Side-chain edits in a helical minibinder against TonB

The target is the energy transducer TonB from Segatella copri, a member of a family that powers nutrient uptake across the bacterial outer membrane.

Target sequence: MIAIIGITIVLMFKPQSVSQPHVLKTIAVLPEGGQMPIFNGNGDINDFLRWVMTNIQYPKGLEDKPARVVINFTVQKDGTLGLFKVLEAPKEKAYEQTVIELLKRSPHWKPARLSDGEEVNMEFTLPVFFTPEVRKK

The starting design is a 90-residue minibinder: NNLVAEYNERFNKLYDPYMELYEAKDPEEFEKAVEKLKEFAEENPEYAEFIEIIDEYEDDPDKQFEELAEAMKEKMEEMQEELEEKLEAQ

The predicted pose of the binder on its target:
Amino acid sequence: MIAIIGITIVLMFKPQSVSQPHVLKTIAVLPEGGQMPIFNGNGDINDFLRWVMTNIQYPKGLEDKPARVVINFTVQKDGTLGLFKVLEAPKEKAYEQTVIELLKRSPHWKPARLSDGEEVNMEFTLPVFFTPEVRKK
Amino acid sequence: NNLVAEYNERFNKLYDPYMELYEAKDPEEFEKAVEKLKEFAEENPEYAEFIEIIDEYEDDPDKQFEELAEAMKEKMEEMQEELEEKLEAQ
Repeated sequence: MIAIIGITIVLMFKPQSVSQPHVLKTIAVLPEGGQMPIFNGNGDINDFLRWVMTNIQYPKGLEDKPARVVINFTVQKDGTLGLFKVLEAPKEKAYEQTVIELLKRSPHWKPARLSDGEEVNMEFTLPVFFTPEVRKK
Repeated sequence: NNLVAEYNERFNKLYDPYMELYEAKDPEEFEKAVEKLKEFAEENPEYAEFIEIIDEYEDDPDKQFEELAEAMKEKMEEMQEELEEKLEAQ
């Protein structure tokens, strides 16, 4: 594995038919009785992290340099990942592009649900650390 | 707050000096990056092995880089394995 990943979760509620979303900046917390989004049929966030680790690829021509990419993304009500924001990335755009392109290929999600059954968007922050191979002995 | 956030913080603190070693464009920048890493390791006992590597290979910058990069990568891999084990235990 050449990438090492940690997640800080930021929850944003977007009330139905409301034009101004609320932003929660720390740890994703659903109100009591809600359900976290479900990855790939029956997976949790740890299963998603393993999927990222298994599928992330170094951008071509940049394999000799470490890089940190921090992407904020949304598990959307339609079950796709979207609304990508680059919070941190190196000058070489290919690093952030490879992360975003992978996230766009995510398996389908069941979206987060409030206690009344309402499906909601939910934001996550994903740091990705590219770690090159050291010269072979 | 949560286990992932704790490990992410530890990882970032080590990853920054790791990136600086690779980003050095010439011997002077490399020496500065190594000096900063040594100061970091002096303040963080879990990384004391980096001080030993720095001192052992002080006269061989290419070997010093190789040994530091390998040791730092191994430490970061250990951190990730620890996190994965702790998450599975939940």

Its site centres on the target's P66, R68 and the stretch from F129 to V134, a mixture of strand and loop. From binder helix 1, Y15 lies against the target's P66, A67, R68 and F129, D16 pairs with R68, and Y18, M19 and Y22 gather around P66. From binder helix 4, A69 and K73 meet the target's T131 to V134.

All structures and binding outcomes here come from computation, with nothing measured. Each variant is compared with its parent, the best design up to that point. Edits always refer to the binder.

The first variant combines M76R and E84F in helix 4 and is predicted to be strongly deleterious. In the parent, M76 has no consistent partner and E84 only grazes the target's M53. The variant cannot be placed reliably on the target, so neither the new charge nor the new ring can be singled out. The parent is kept.

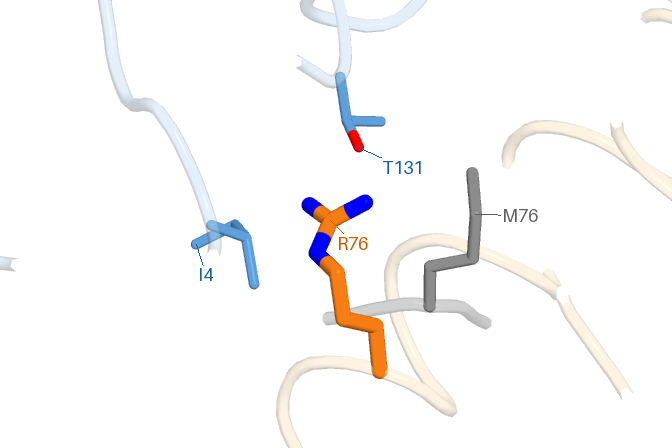
M76R beside the target's I4 and T131, with the old side chain gray, the new one orange and target residues blue. Throughout, dashed lines are the polar contacts of just the one model drawn; only those that persist from model to model count as bonds in the text.

Y15L and M19T in helix 1, with L87I in helix 4, are also predicted to be strongly deleterious, leaving the binding mode uncertain. The parent's Y15 hydrogen-bonds to the target backbone at A67 and F130, M19 rests on the target's P66, and L87 brushes its N46. Leucine cannot make those bonds and threonine has less reach than methionine, but either explanation is an inference. The edits are dropped.

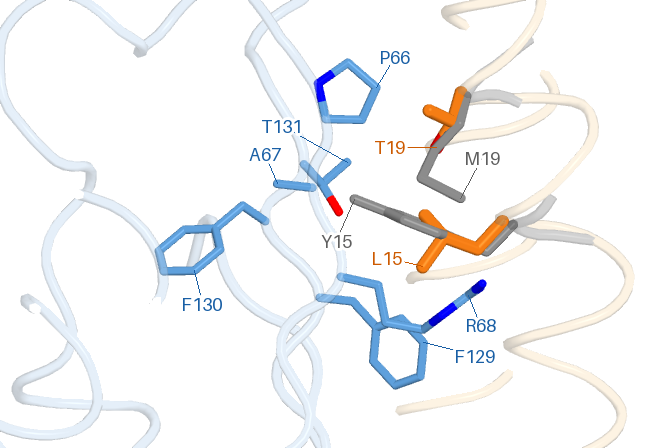
Y15L and M19T, overlaid on the parent's pose, with the target's P66, A67, R68 and F129 to T131.

V4M, near the start of helix 1, is predicted to be beneficial. Valine only grazes the target's I7; in a slightly or otherwise altered arrangement, methionine lightly touches its I9, V10, L11 and N46. A longer nonpolar side chain may suit this largely hydrophobic area, although such faint contacts hardly explain the gain. This variant becomes the parent.

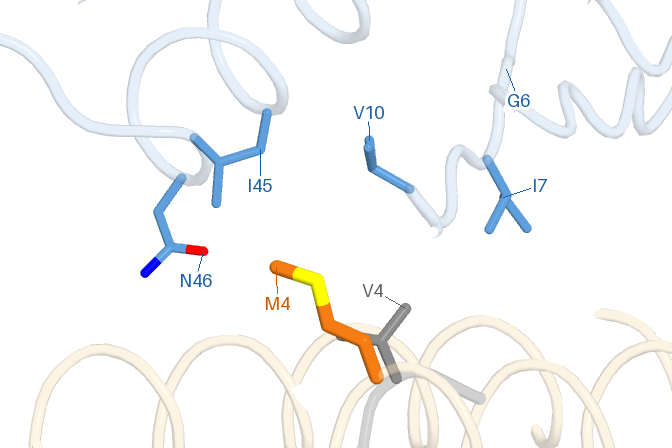
V4M with the target's G6, I7, V10, I45 and N46.

For K73L in helix 4, the prediction is strongly deleterious. The lysine lies along the target's T131, hydrogen-bonds to the backbone of P132 and forms a salt bridge with E133. Leucine can supply neither polar interaction, which probably explains why no reliable complex emerges. Lysine stays.

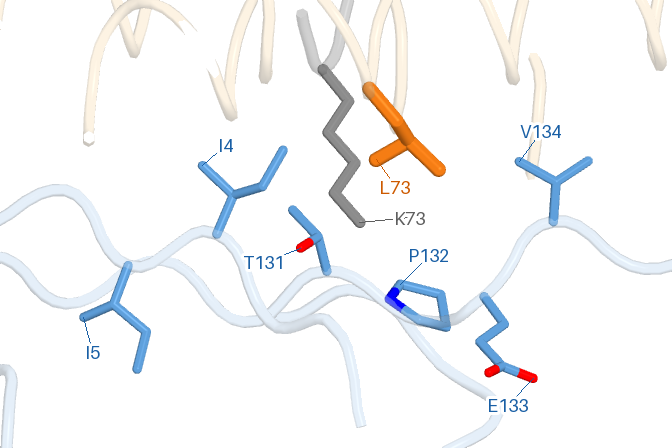
K73L with the target's I4, I5 and T131 to V134.

Combining K73L with N8F and E70I is likewise predicted to be strongly deleterious. The binder settles differently, and F8 nestles against the target's T8, V10, P127 and F129, where asparagine had only glancing contact. Position 70 remains marginal. L73 touches the target's T131, P132 and V134 without the lysine's polar bonds, while the binder's Y18 and Y22 both leave P132. The new nonpolar contacts apparently do not make up for these losses, and the parent stands.

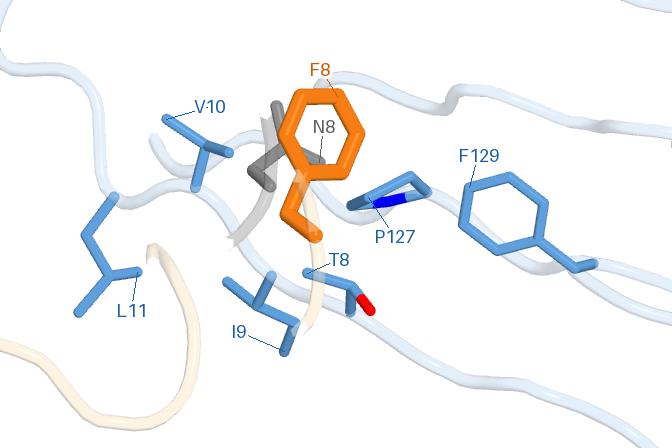
N8F with the target's T8 to L11, P127 and F129.

The next variant carries M4Y, Y15Q and Y22F, all in helix 1, and is predicted to be beneficial. Y4 lightly touches the target's I7, T8, I45, N46 and L49. Q15 gives up the tyrosine's backbone bonds but hydrogen-bonds to the target's R68 and stays against F129. F22 keeps the target's P66 and P132 and adds V134, a nonpolar setting with little evident need for a hydroxyl.

As the binder repositions, its Y18 and M19 take over from F11 and N12 on the target's F129, N12 loses its bond to R68, and the binder's E66 reaches V134. No single edit can be credited, but the original bonds of Y15 are evidently dispensable in this setting. All three edits are carried forward.

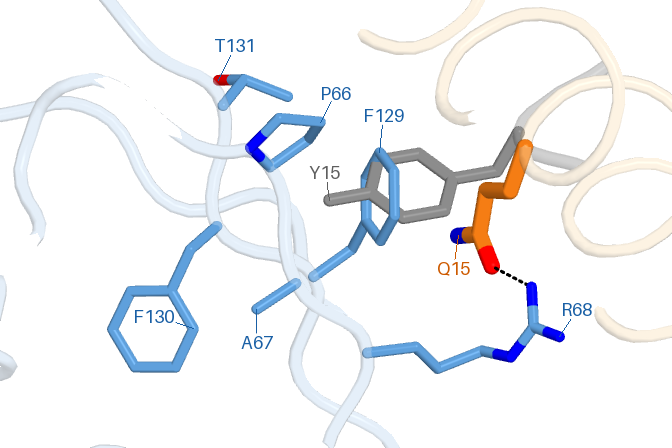
Y15Q with the target's P66, A67, R68 and F129 to T131.

N8L together with Y18K, both in helix 1, is predicted to be strongly deleterious. N8 merely skims the target's P127, whereas the ring of Y18 lies among its P66, F129, T131 and P132. Exchanging that ring for a flexible, charged chain is the likelier reason the variant finds no dependable placement, though the edits are not separated. Neither is retained.

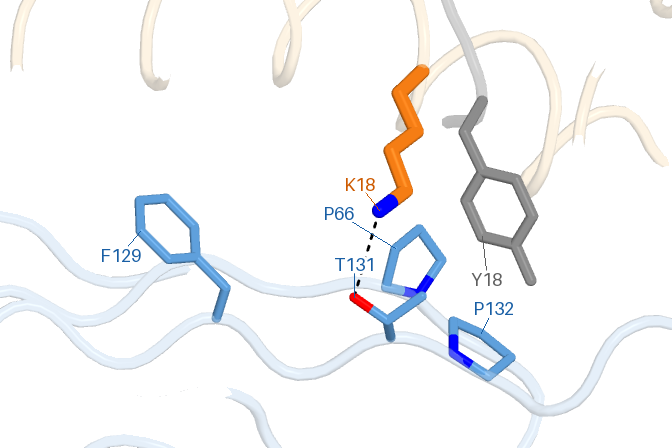
Y18K with the target's P66, F129, T131 and P132.

A strongly deleterious effect is predicted for E66Q with K73W in helix 4. The parent's E66 rests against the target's V134, and K73 touches I2 and T131 while still bonding to P132 and E133. The new complex is too uncertain to interpret, but tryptophan, like leucine, lacks the charge to pair with the target's E133. The parent is unchanged.

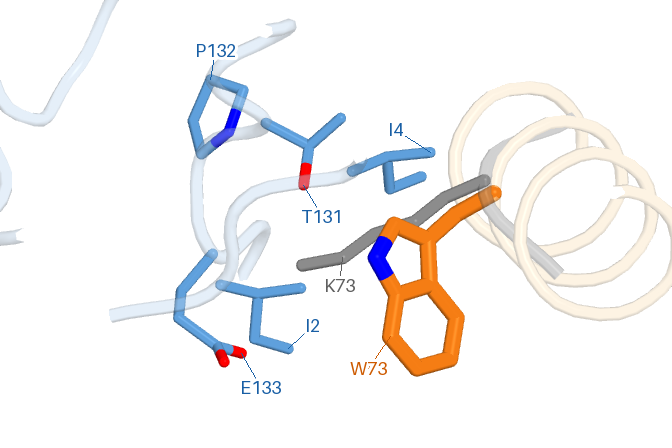
K73W, superimposed on the parent's pose, with the target's I2, I4 and T131 to E133.

F65M in helix 4 is predicted to be deleterious. Phenylalanine just reaches the target's V134, while methionine makes no lasting contact, and the binder's E70 also loses the target's K136. The rigid ring may help support this edge of the interface, so its role could exceed its light contact. F65 is kept.

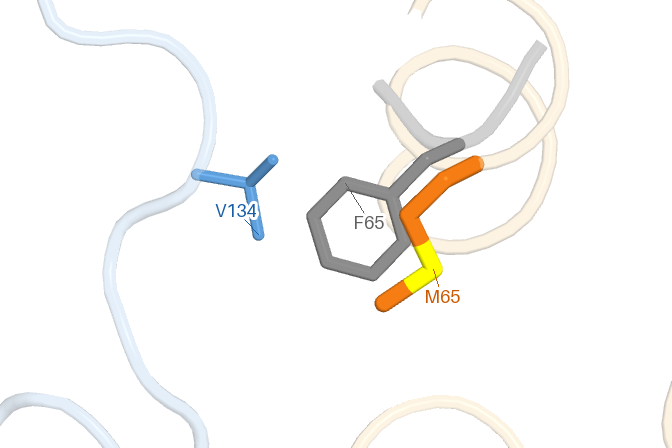
F65M with the target's V134.

The helix 4 pair E67K and Q80M is predicted to be deleterious too. E67 lies marginally against the target's K136, and lysine, which could repel it, has no regular partner. Q80 sits against the target's I5, whereas methionine only brushes M53. The binder moves, gaining contacts from M19 to the target's R68 and from A69 to V134. It loses those from E70 to the target's K136 and from L87 to N46, along with the salt bridge from E88 to R50. Both edits are discarded.

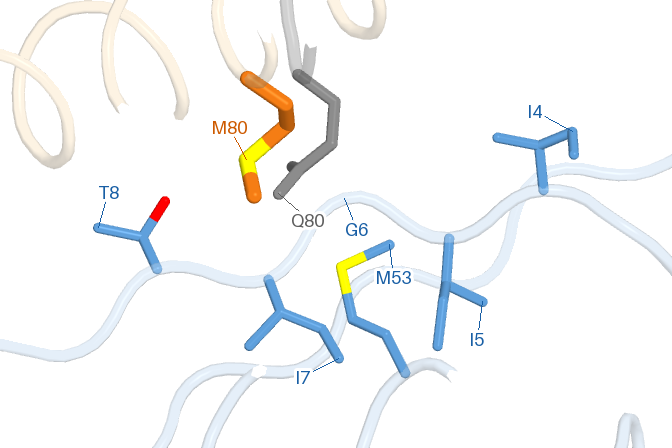
Q80M with the target's I4 to T8 and M53.

N12T in helix 1 and E84Y in helix 4 are together predicted to be beneficial. Threonine, like asparagine, only skims the target's R68. Y84, however, lies against the target's L49 and M53, where glutamate scarcely reached M53. An aromatic ring plausibly suits this nonpolar helix face better than a carboxylate, although the edit is not isolated and E84F earlier appeared in a failed pair. The binder's N8 and A69 also gain the target's T8 and V134, respectively, while E70 loses K136. This is the new parent.

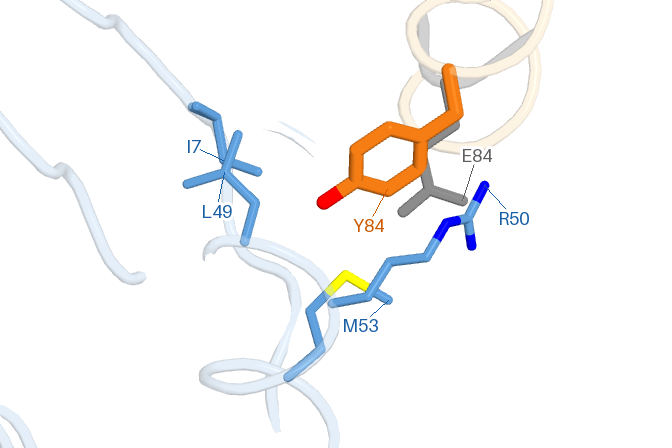
E84Y with the target's I7, L49, R50 and M53.

With Q15H in helix 1 and F65A in helix 4, the predicted effect is strongly deleterious, and no trustworthy arrangement is found. In the parent, Q15 bonds to the target's R68 and touches F129, while F65 now rests firmly on V134. Histidine may not reproduce the amide's bonding geometry, and alanine removes the ring altogether. Either could matter, and both are rejected.

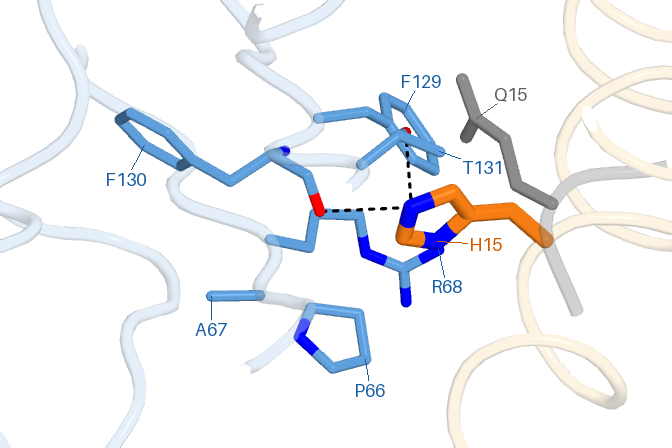
Q15H with the target's P66, A67, R68 and F129 to T131.

M19Q in helix 1 is predicted to be deleterious. Glutamine keeps the methionine's contacts with the target's P66 and F129, but the binder's D16 loses its salt bridge to R68. That loss, or the cost of putting a polar amide against two nonpolar rings, may account for the result. Methionine remains.

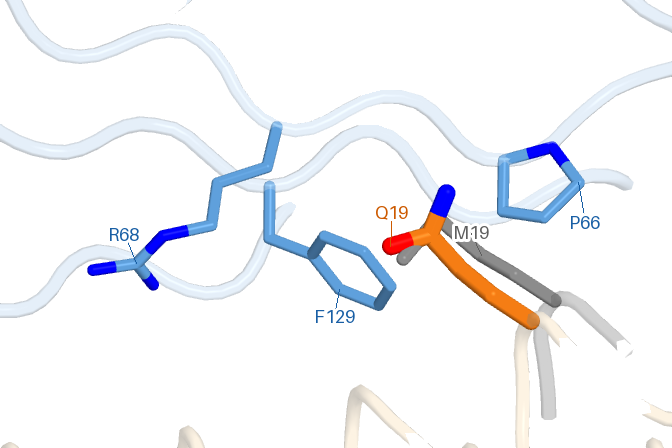
M19Q with the target's P66, R68 and F129.

Three helix 4 edits, D62E, A69F and Q80R, are jointly predicted to be strongly deleterious. D62 has no persistent partner, A69 fits against the target's V134, and Q80 now hydrogen-bonds to the backbone of its I5. Phenylalanine could crowd V134 and arginine could disrupt the bond, but without a credible model of the complex both ideas are conjecture. None is adopted.

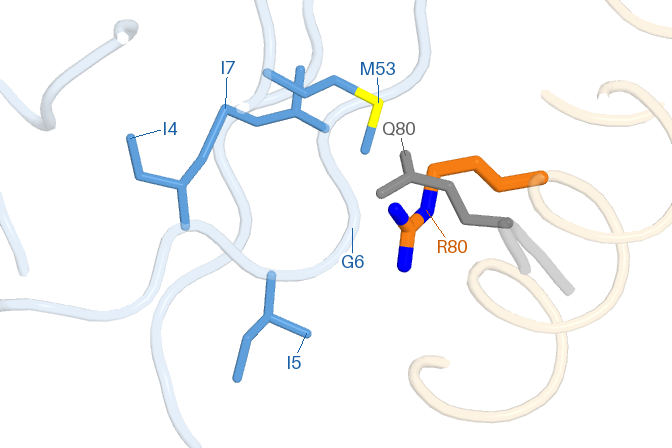
Q80R with the target's I4 to I7 and M53.

On its own, E66Y in helix 4 is predicted to be strongly deleterious. Glutamate lies against the target's V134, and with tyrosine the binder has no well-defined position. The ring may be too bulky, or the negative charge may be useful near the target's basic R135 to K137; the contacts do not settle which. The parent is retained.

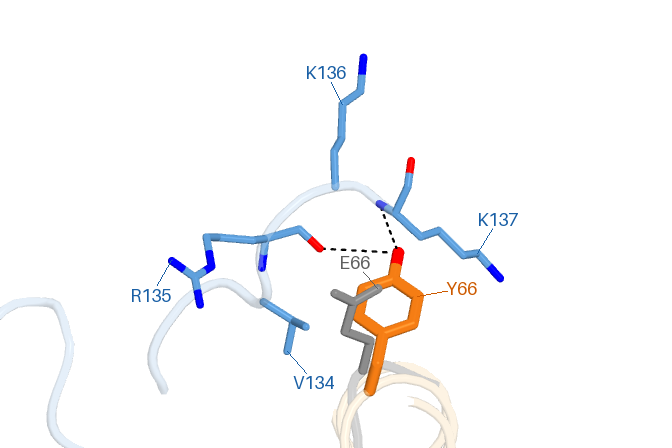
E66Y with the target's V134, R135, K136 and K137.

Q80V in helix 4 is predicted to be deleterious. Glutamine's hydrogen bond to the target's I5 backbone disappears, and valine finds no stable contact in its place. A long, neutral, polar side chain seems to suit this position, consistent with the methionine and arginine variants. Q80 is kept.

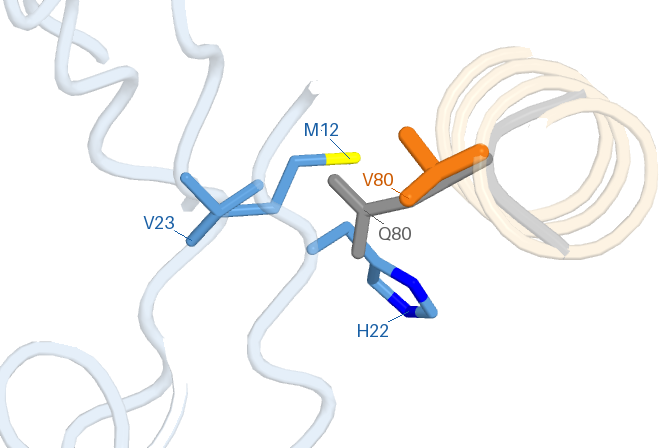
Q80V, with the parent overlaid on the variant's pose, and the target's M12, H22 and V23.

The best design overall is the variant that introduced N12T and E84Y. It differs from the start by V4Y, N12T, Y15Q, Y22F and E84Y, and is predicted to bind far better, with a confidently modelled interface.

Final sequence: NNLYAEYNERFTKLQDPYMELFEAKDPEEFEKAVEKLKEFAEENPEYAEFIEIIDEYEDDPDKQFEELAEAMKEKMEEMQEELYEKLEAQ

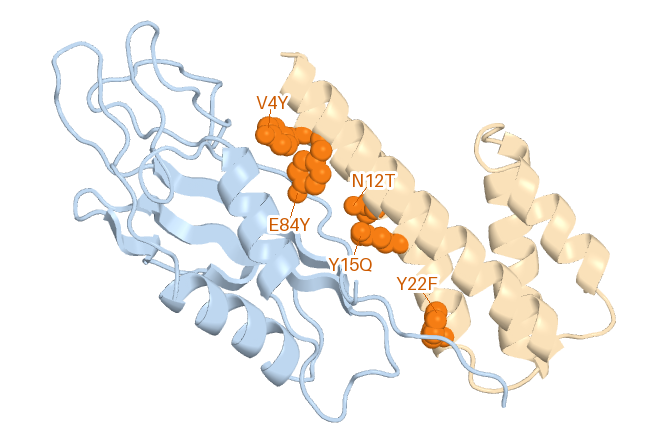
The final complex, with the target pale blue, the binder pale orange and side chains that differ from the start as orange spheres.

The predictions favor a binder that covers the target's P66, F129, P132 and V134 with nonpolar surface. In helix 1 this means rings at 18 and 22 and methionine at 19; in helix 4, phenylalanine at 65 and, more tentatively, a small residue at 69. Polar partners surround this core: Q15 and D16 for the target's R68, lysine at 73 for its E133, and glutamate at 66 beside its V134.

Further along, the favored design uses Y4 against the target's I7, I9 and N46, N8 to bond with its T8, M76 against its I4 and F129, and Q80 to bond with its I5 backbone. Y84 covers the target's L49 and M53, and E88 pairs with its R50. The clearest changes to avoid, each predicted to be deleterious alone, are leucine at 73, tyrosine at 66, methionine at 65, glutamine at 19 and valine at 80. Preferences drawn from combined edits, including those at 15, 18, 22 and 84, are less certain.